The target is an ester cyclase from Alphaproteobacteria.

Target sequence: MVAQTGAAGPSVKAADSEKAEANLARFERLDFEAWNKRDWDLFRQLHGESVIVGGFGQHTENVEDHVAWAQAFLTQNPDNQIEAHPIRIGAGDWTAVTGVFNDGSTMATIARWENGQVVEEYLFQLVTGR

Starting minibinder: QENKIVAYVDDDVSPEDVQVAALLLIAALSKFLEEAGLDEESAEVFSEMIEILKALAENAGDPEIIRRLAEEFKEEIFEEEEQ

Structure prediction before any mutation:
């Protein structure tokens, strides 16, 4: 079932969506491997050197500042984990993914990719009453 | 290389959780469209993503649930669509 599992589908979908599917898979690794396991080598590898990141209380314009921000955030929130991506959508060089954190909060990440690396990333946090 | 849209929904997500996630993405993409100054091609891609997300939310649950969740997301998600 192509649309449900994230696996590459029949010929039409694979021919039309290869880049977007690869970038969606990379964002899965960014959140579930790099972020969740504090793998800063992988985290850095998945971002362009001059990546622009905005939102969620940050604005950084290079990968080292983004790494420093992430390390500081996780020092203040050491139990933080991303638990799920309920919806992932991709088109061209863009991905848009919903993430659910272990504290119940939800965030949307809109990212633009070049050569398998995030070069622009925009974070939108929804804080809701239960 | 063609610009086709790919969408995936987590198999473990209830219909209500799909609606919440879709509404959040619609809100985020809509706000980004208003603020980012995207070129015409990119803006069209985002508009198409929003249409797909609206369809996902609609098929996953009751329209009344969609309206209640939109109130929690500050209704700007669906600005003037009820006209």
């Amino acid at each position: 079932m192509v649309a449900q599992t994230g696996a590459a589908g029949p010929s039409v979908k694979a021919a039309d969506s290869e880049k977007a599917e690869a970038n969606l898979a990379r964002f899965e690794r960014l959140d579930f491997e790099a972020w969740n396991k504090r793998d800063w080598d992988l985290f850095r590898q998945l971002h362009g050197e001059s990546v622009i990141v905005g939102g969620f209380g940050q604005h950084t314009e290079n990968v080292e500042d983004h790494v420093a921000w992430a390390q500081a955030f996780l020092t203040q929130n050491p139990d933080n984990q991303i638990e799920a991506h309920p919806i992932r959508i991709g088109a061209g060089d863009w991905t848009a993914v919903t993430g659910v954190f272990n504290d119940g909060s939800t965030m949307a990440t809109i990212a633009r990719w070049e050569n398998g690396q995030v070069v622009e990333e925009y974070l939108f946090q929804l804080v809701t009453g239960r | 290389q063609e610009n086709k849209i790919v969408a995936y929904v987590d198999d473990d997500v209830s219909p209500e959780d799909v609606q919440v996630a879709a509404l959040l993405l619609i809100a985020a993409l809509s706000k980004f469209l208003e603020e980012a100054g995207l070129d015409e091609e990119s803006a069209e891609v985002f508009s198409e993503m929003i249409e797909i997300l609206k369809a996902l939310a609609e098929n996953a649950g009751d329209p009344e649930i969609i309206r209640r969740l939109a109130e929690e997301f500050k209704e700007e998600i669906f600005e003037e669509e009820e006209q």

Everything said here about structures and binding comes from computational prediction, not from measurement.

The first mutant combines A28N, F32E, V45Y and L53H. In the starting binder, our baseline, Ala28 lies against the target's Phe124, Phe32 meets Trp94, Ile110 and Tyr122, Val45 grazes Ala91, and Leu53 touches Ile87. For this set, the model expects binding to fall steeply. No reliable pose emerges. Polar groups are probably costly on such a hydrophobic surface, although no single mutation can be blamed.

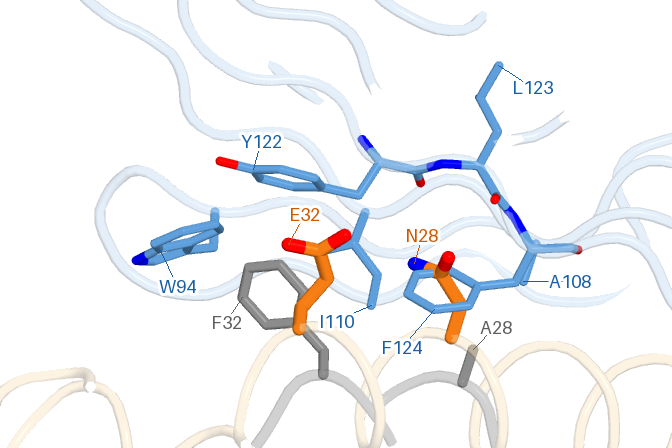
F32E and A28N laid onto the baseline's pose near the target's Trp94, Ile110, Tyr122 and Phe124, with old side chains gray, new ones orange and target residues blue. The close-ups each come from a single predicted structure, whose polar contacts are dashed; the text goes by what most predictions agree on, which may be fewer bonds.

M49L alters a second-helix methionine that touches the target's Ile89 and Ala91. Predicted binding goes down relative to the baseline. Leucine retains only Ile89, and the pose shifts, drawing the binder's Ile5, Ala7 and Ile52 away from that residue while Leu53 reaches it. The unbranched, flexible methionine seems the better fit here.

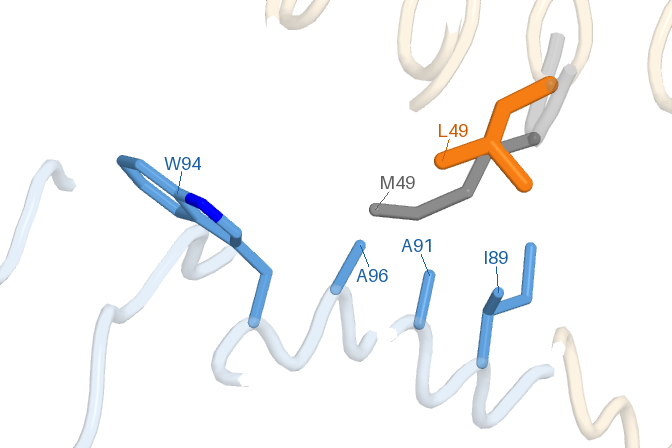
M49L beside the target's Ile89 and Ala91.

A28W enlarges the first-helix alanine facing the target's Phe124. With this mutation, the modelled association deteriorates sharply. Tryptophan still touches Phe124, but the binder moves, its Ala21 leaving Pro86 and its Phe32 leaving Ile110. A new salt bridge from binder Asp10 to target Arg88 does not compensate. There is probably too little room for the indole ring.

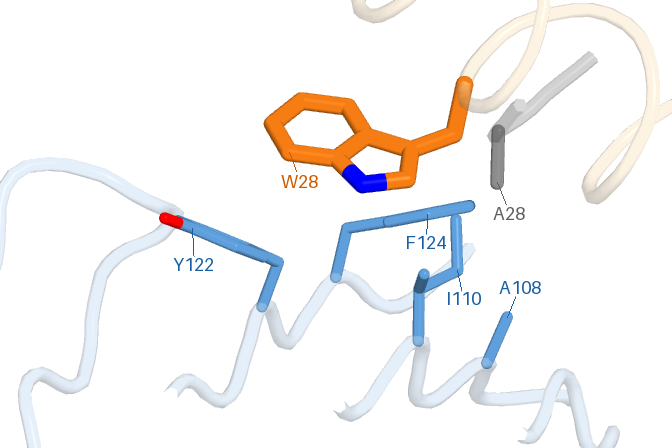
A28W with the target's Phe124, Tyr122 and Ile110.

V18I lengthens a first-helix valine that only brushes the target's Ile87. According to the prediction, the binder is no better or worse at holding the target. Isoleucine reaches Pro86, while a shift in pose separates binder Phe32 from Ile110. This peripheral position appears to tolerate an extra carbon without profiting from it.

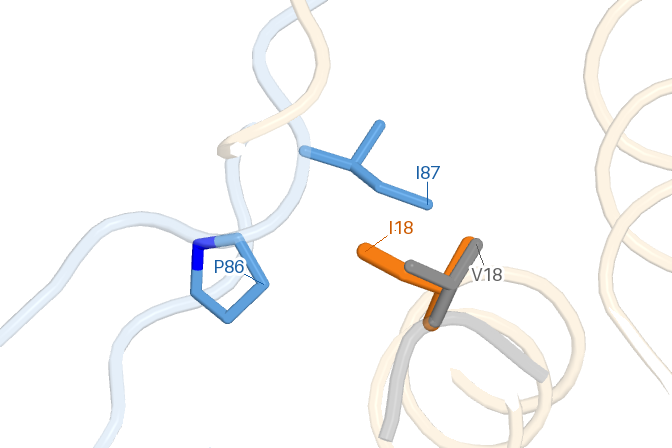
V18I near the target's Pro86 and Ile87.

K4P, D11K, A28K and F46Y come together. The binder's Lys4 skims the target from Gly90 to Gly92, Asp11 has no lasting partner, Ala28 faces Phe124, and Phe46 rests on Trp94 and Ile110. The model expects binding to drop heavily, and cannot place the mutant with confidence. A long, charged residue at position 28 is a plausible culprit, given the tryptophan result, but it is not tested alone.

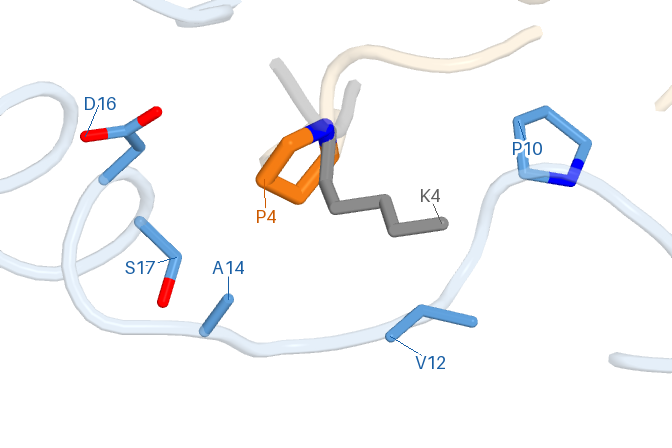
K4P near the target's Val12, Ala14, Asp16 and Ser17.

L24M replaces a first-helix leucine lying across the target's Thr106, Met107, Ala108 and Leu126. Computed binding is level with the baseline. Methionine keeps these partners and adds Gln125, while binder Phe32 slips off Ile110 as the pose adjusts. Either of these similarly sized hydrophobic side chains seems able to cover the patch.

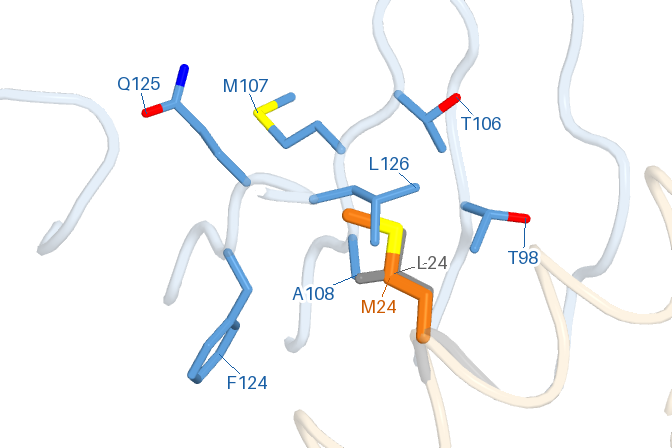
L24M with the target's Thr106, Met107, Ala108, Gln125 and Leu126.

L25Q puts an amide in place of the neighbouring leucine, which contacts the target's Ile87, Ala96, Val97 and Thr98. In the model, the association seems to hold. In a shifted pose, glutamine stays against Ala96 and forms hydrogen bonds with its backbone and with Thr98. These bonds may repay the lost hydrophobic contact, as can happen when a polar group finds partners within an interface. The baseline keeps leucine.

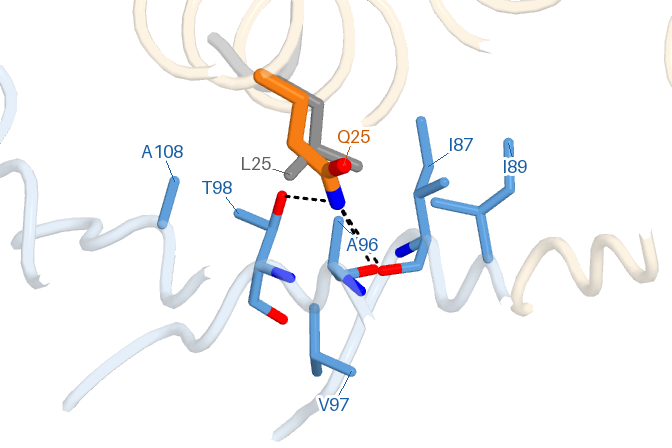
L25Q with the target's Ile87, Ala96 and Thr98.

I5V shortens the residue just before the binder's strand, where isoleucine touches the target's Ile89 and Ala91. The prediction is that this makes the binder better at holding the target. Valine keeps both partners and the binder resettles: Leu25 trades Thr98 for Ala108, Ser42 reaches Trp94 and Leu53 reaches Ile89, although Ala21 loses Pro86 and Phe32 loses Ile110. The smaller side chain may let the helices seat more comfortably. This mutant becomes the baseline.

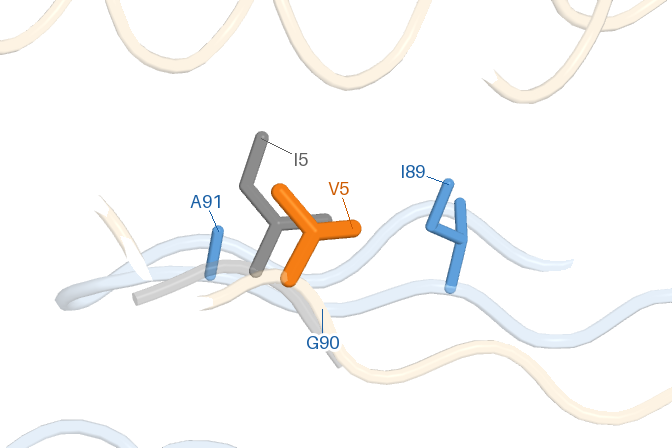
I5V beside the target's Ile89, Gly90 and Ala91.

The next mutant carries V5E, K31M, L53P and F78K. The binder's Val5 contacts the target's Ile89 and Ala91, and Leu53 contacts Ile87 and Ile89. Lys31 lightly touches Phe124, as Phe78 does Gln125 through Val127. Here the model expects binding to fall. Met31 makes firmer contact with Phe124, but Glu5 retains only Ala91, Pro53 scarcely reaches Ile89, and Lys78 has no steady partner. Poorer coverage of Ile89 is a likely cause, and proline may also disturb the second helix.

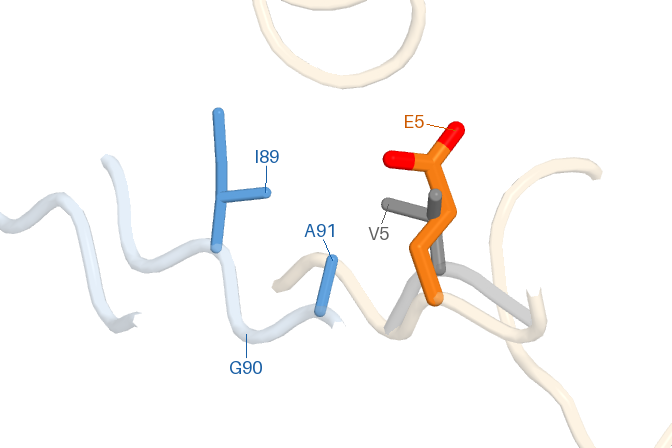
V5E beside the target's Ile89 and Ala91.

V5L changes only the valine against the target's Ile89 and Ala91. Predicted binding is down from the baseline. Leucine touches the same residues, yet the binder's Ala7 and Ile52 both lose Ile89. Since valine also outperforms isoleucine, this site seems to prefer a compact side chain that leaves its neighbours room to reach the target.

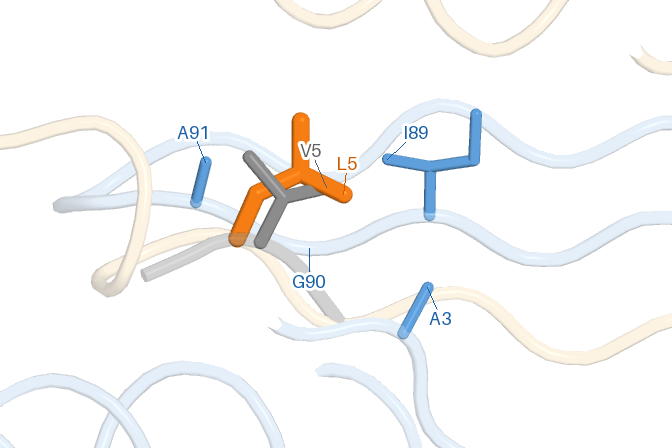
V5L with the target's Ile89, Gly90 and Ala91.

E16V, V20A, L25F and L29A all lie in the binder's first helix. Glu16 has no regular contact, Val20 grazes the target's Leu126, Leu25 covers Ile87, Ala96, Val97 and Ala108, and Leu29 meets Ala96 and Ile110. With these mutations, the computed association deteriorates severely, leaving no trustworthy pose. Phenylalanine may crowd a site that accepts leucine or glutamine, while Ala29 may leave a cavity, but their effects cannot be separated.

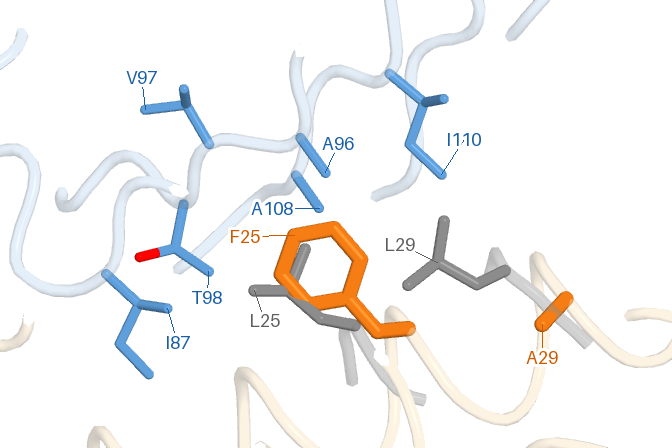
L25F and L29A with the target's Ile87, Ala96, Ala108 and Ile110.

K4L, A21G, K31R and F46A are tested together. The binder's Lys4 now touches the target's Lys13, Ala21 sits on Ile87 and Thr98, Lys31 brushes Phe124, and Phe46 contacts Trp94 and Ile110. According to the prediction, the mutant is much worse at holding the target. Leu4 keeps Lys13, but Gly21 makes only faint contact and Arg31 and Ala46 make none that lasts. Binder Leu38 also leaves Trp94, though Met49 reaches it. Removing the aromatic ring probably opens a gap there, and glycine may weaken the first helix.

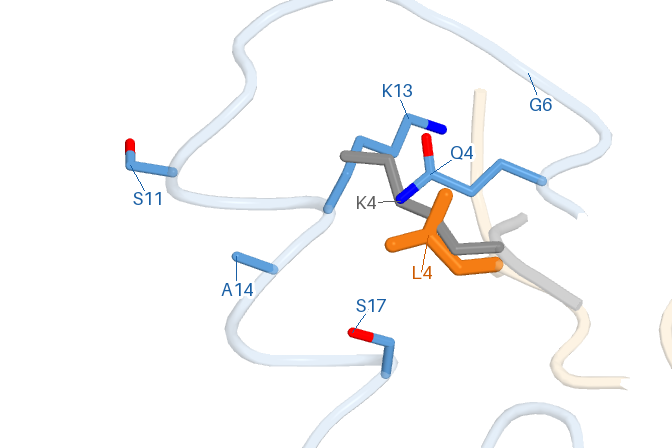
K4L near the target's Lys13, Ala14 and Ser17.

Another mutant brings A22V, I52V, F73Q and F78Q. The binder's Ala22 skims the target's Ile87, Ile52 touches Ile89, Phe73 rests on Leu126, and Phe78 grazes Gln125 through Val127. The model expects binding to hold. Val22 meets Ile87 more fully and Val52 keeps Ile89, while neither glutamine engages the target. Either the phenylalanines contribute little, or gains around Ile87, which binder Val9 now also touches, offset their loss.

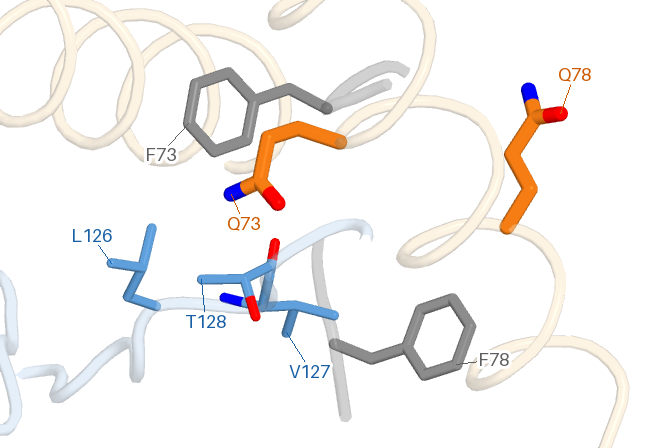
F78Q and F73Q near the target's Leu126 and Val127, with the baseline binder laid onto the mutant's pose.

E2D, V6H, A7F and L53F fall in and around the binder's strand and in its second helix. Glu2 touches the target's Lys13. Val6 contacts Ser17, Glu21 and Leu24 and shares a backbone hydrogen bond with Gly90, while Ala7 and Leu53 both meet Ile89, the latter also Ile87. Predicted binding is far below the baseline, and no dependable pose is found. Pairing between strands requires close backbone approach, which the added rings may collectively obstruct.

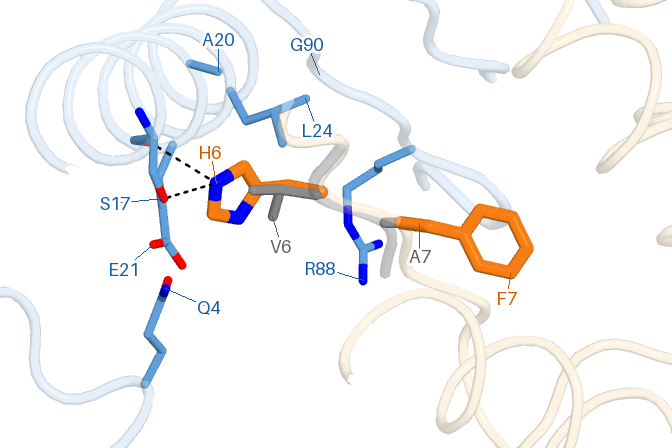
V6H and A7F with the target's Ser17, Glu21, Leu24, Arg88 and Gly90.

L29D, F32W, L38R and F46K alter a hydrophobic cluster in the binder. Leu29 touches the target's Ala96 and Ile110, Phe32 touches Trp94 and Tyr122, Leu38 touches Trp94, and Phe46 touches Trp94 and Ile110. With this combination, the modelled association worsens greatly, and the binder's placement becomes uncertain. Burying charges against nonpolar side chains means stripping away their water with little in return, a likely explanation for the group's result.

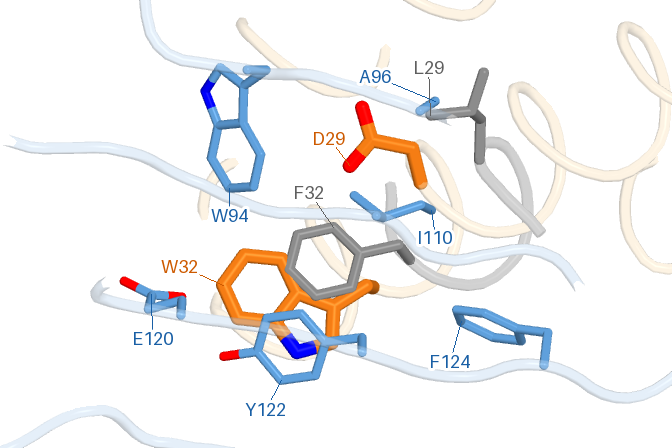
F32W and L29D laid onto the baseline's pose near the target's Trp94, Ala96, Ile110 and Tyr122.

A21S adds a hydroxyl to the binder's alanine against the target's Ile87 and Thr98. The prediction leaves the binder's hold on the target about the same. Serine preserves both contacts and forms a hydrogen bond with Thr98, which may just cover the cost of removing the hydroxyl from water. Alanine stays in the baseline.

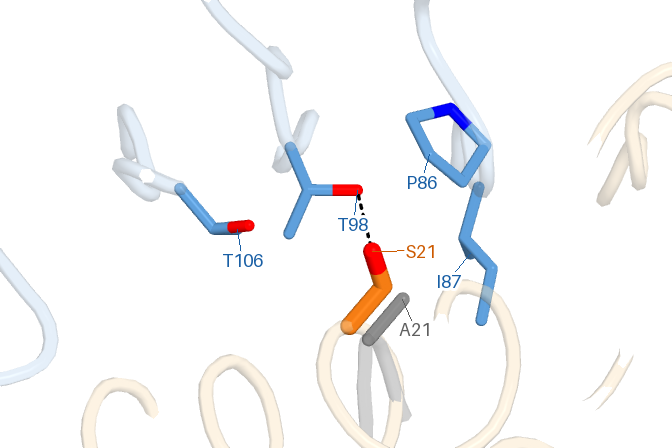
A21S with the target's Ile87 and Thr98.

K4P, V45I, E81F and E82D span both ends of the binder and its second helix. Lys4 touches the target's Lys13 and Val45 touches Ala91, while neither glutamate has a steady partner. For this set, the model expects binding to rise. Pro4 extends its contacts to Asp16 and Ser17, Ile45 and the unchanged Met49 reach Trp94, and Phe81 settles against Gly54, Gly55 and Tyr122. Asp82 remains unengaged. The broader nonpolar contact probably helps, though credit cannot be divided. Proline at position 4, seen earlier in a poorly placed mutant, is evidently acceptable in this company. All four mutations enter the baseline.

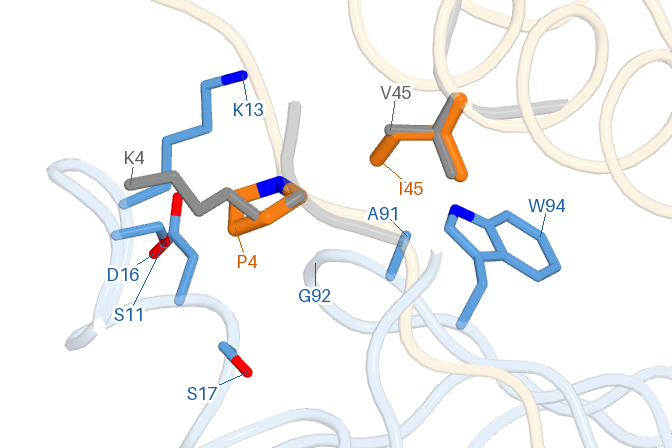
K4P and V45I with the target's Lys13, Asp16, Ser17, Ala91 and Trp94.

A21S is tried on this baseline, where the alanine contacts the target's Pro86 as well as Ile87 and Thr98. Computed binding is flat by comparison. Serine again bonds to Thr98 but gives up Pro86, and the binder's Leu53, Ile77 and Phe81 lose Ile89, Leu126 and Gly54, respectively. The added hydrogen bond appears to bring no net gain in either background, and the mutation is not kept.

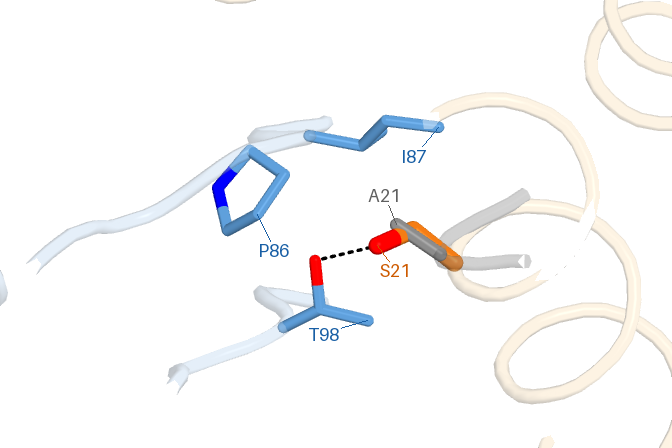
A21S with the target's Pro86, Ile87 and Thr98.

The best design overall carries K4P, I5V, V45I, E81F and E82D. It has a confidently modelled interface and is predicted to bind far better than the starting binder.

Final sequence: QENPVVAYVDDDVSPEDVQVAALLLIAALSKFLEEAGLDEESAEIFSEMIEILKALAENAGDPEIIRRLAEEFKEEIFEEFDQ

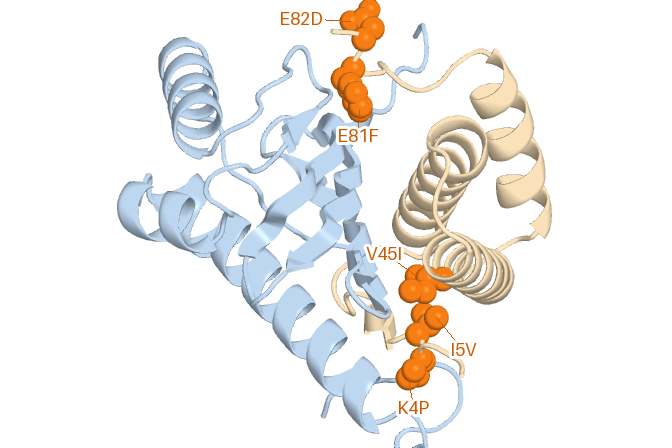
The final complex, with the target pale blue, the binder pale orange and the side chains that differ from the start as orange spheres.

For this target, the predictions favor a binder that pairs a strand with the edge of its sheet and covers the adjoining face with mostly hydrophobic side chains. The binder's Val6, Tyr8 and Asp10 make backbone hydrogen bonds to the target's Gly90, Arg88 and Pro86. Around target Ile89, the preferred choices are valine at binder position 5, ahead of either larger aliphatic residue tested, and methionine at 49, ahead of leucine, with Ala7, Ile52 and Leu53 completing the cover.

Along the binder's first helix, small residues suit positions 21 and 28: alanine or serine at the former, and alanine opposite target Phe124 at the latter. Position 24 accepts leucine or methionine, and position 25 accepts leucine or a hydrogen-bonded glutamine. The target's Trp94, Ile110 and Tyr122 appear to want the nonpolar cluster of binder Leu29, Phe32, Leu38 and Phe46. Pro4, Ile45 and Phe81 extend the interface, with support only as part of a group.

The clearest thing to avoid is bulk at binder position 28. On the less specific evidence of combined mutations, the predictions also disfavor charges or cavities in the hydrophobic cluster and added rings crowding the strand. The polar substitutions that are tolerated on their own find hydrogen-bond partners near the target's Thr98, and even there they bring no predicted gain.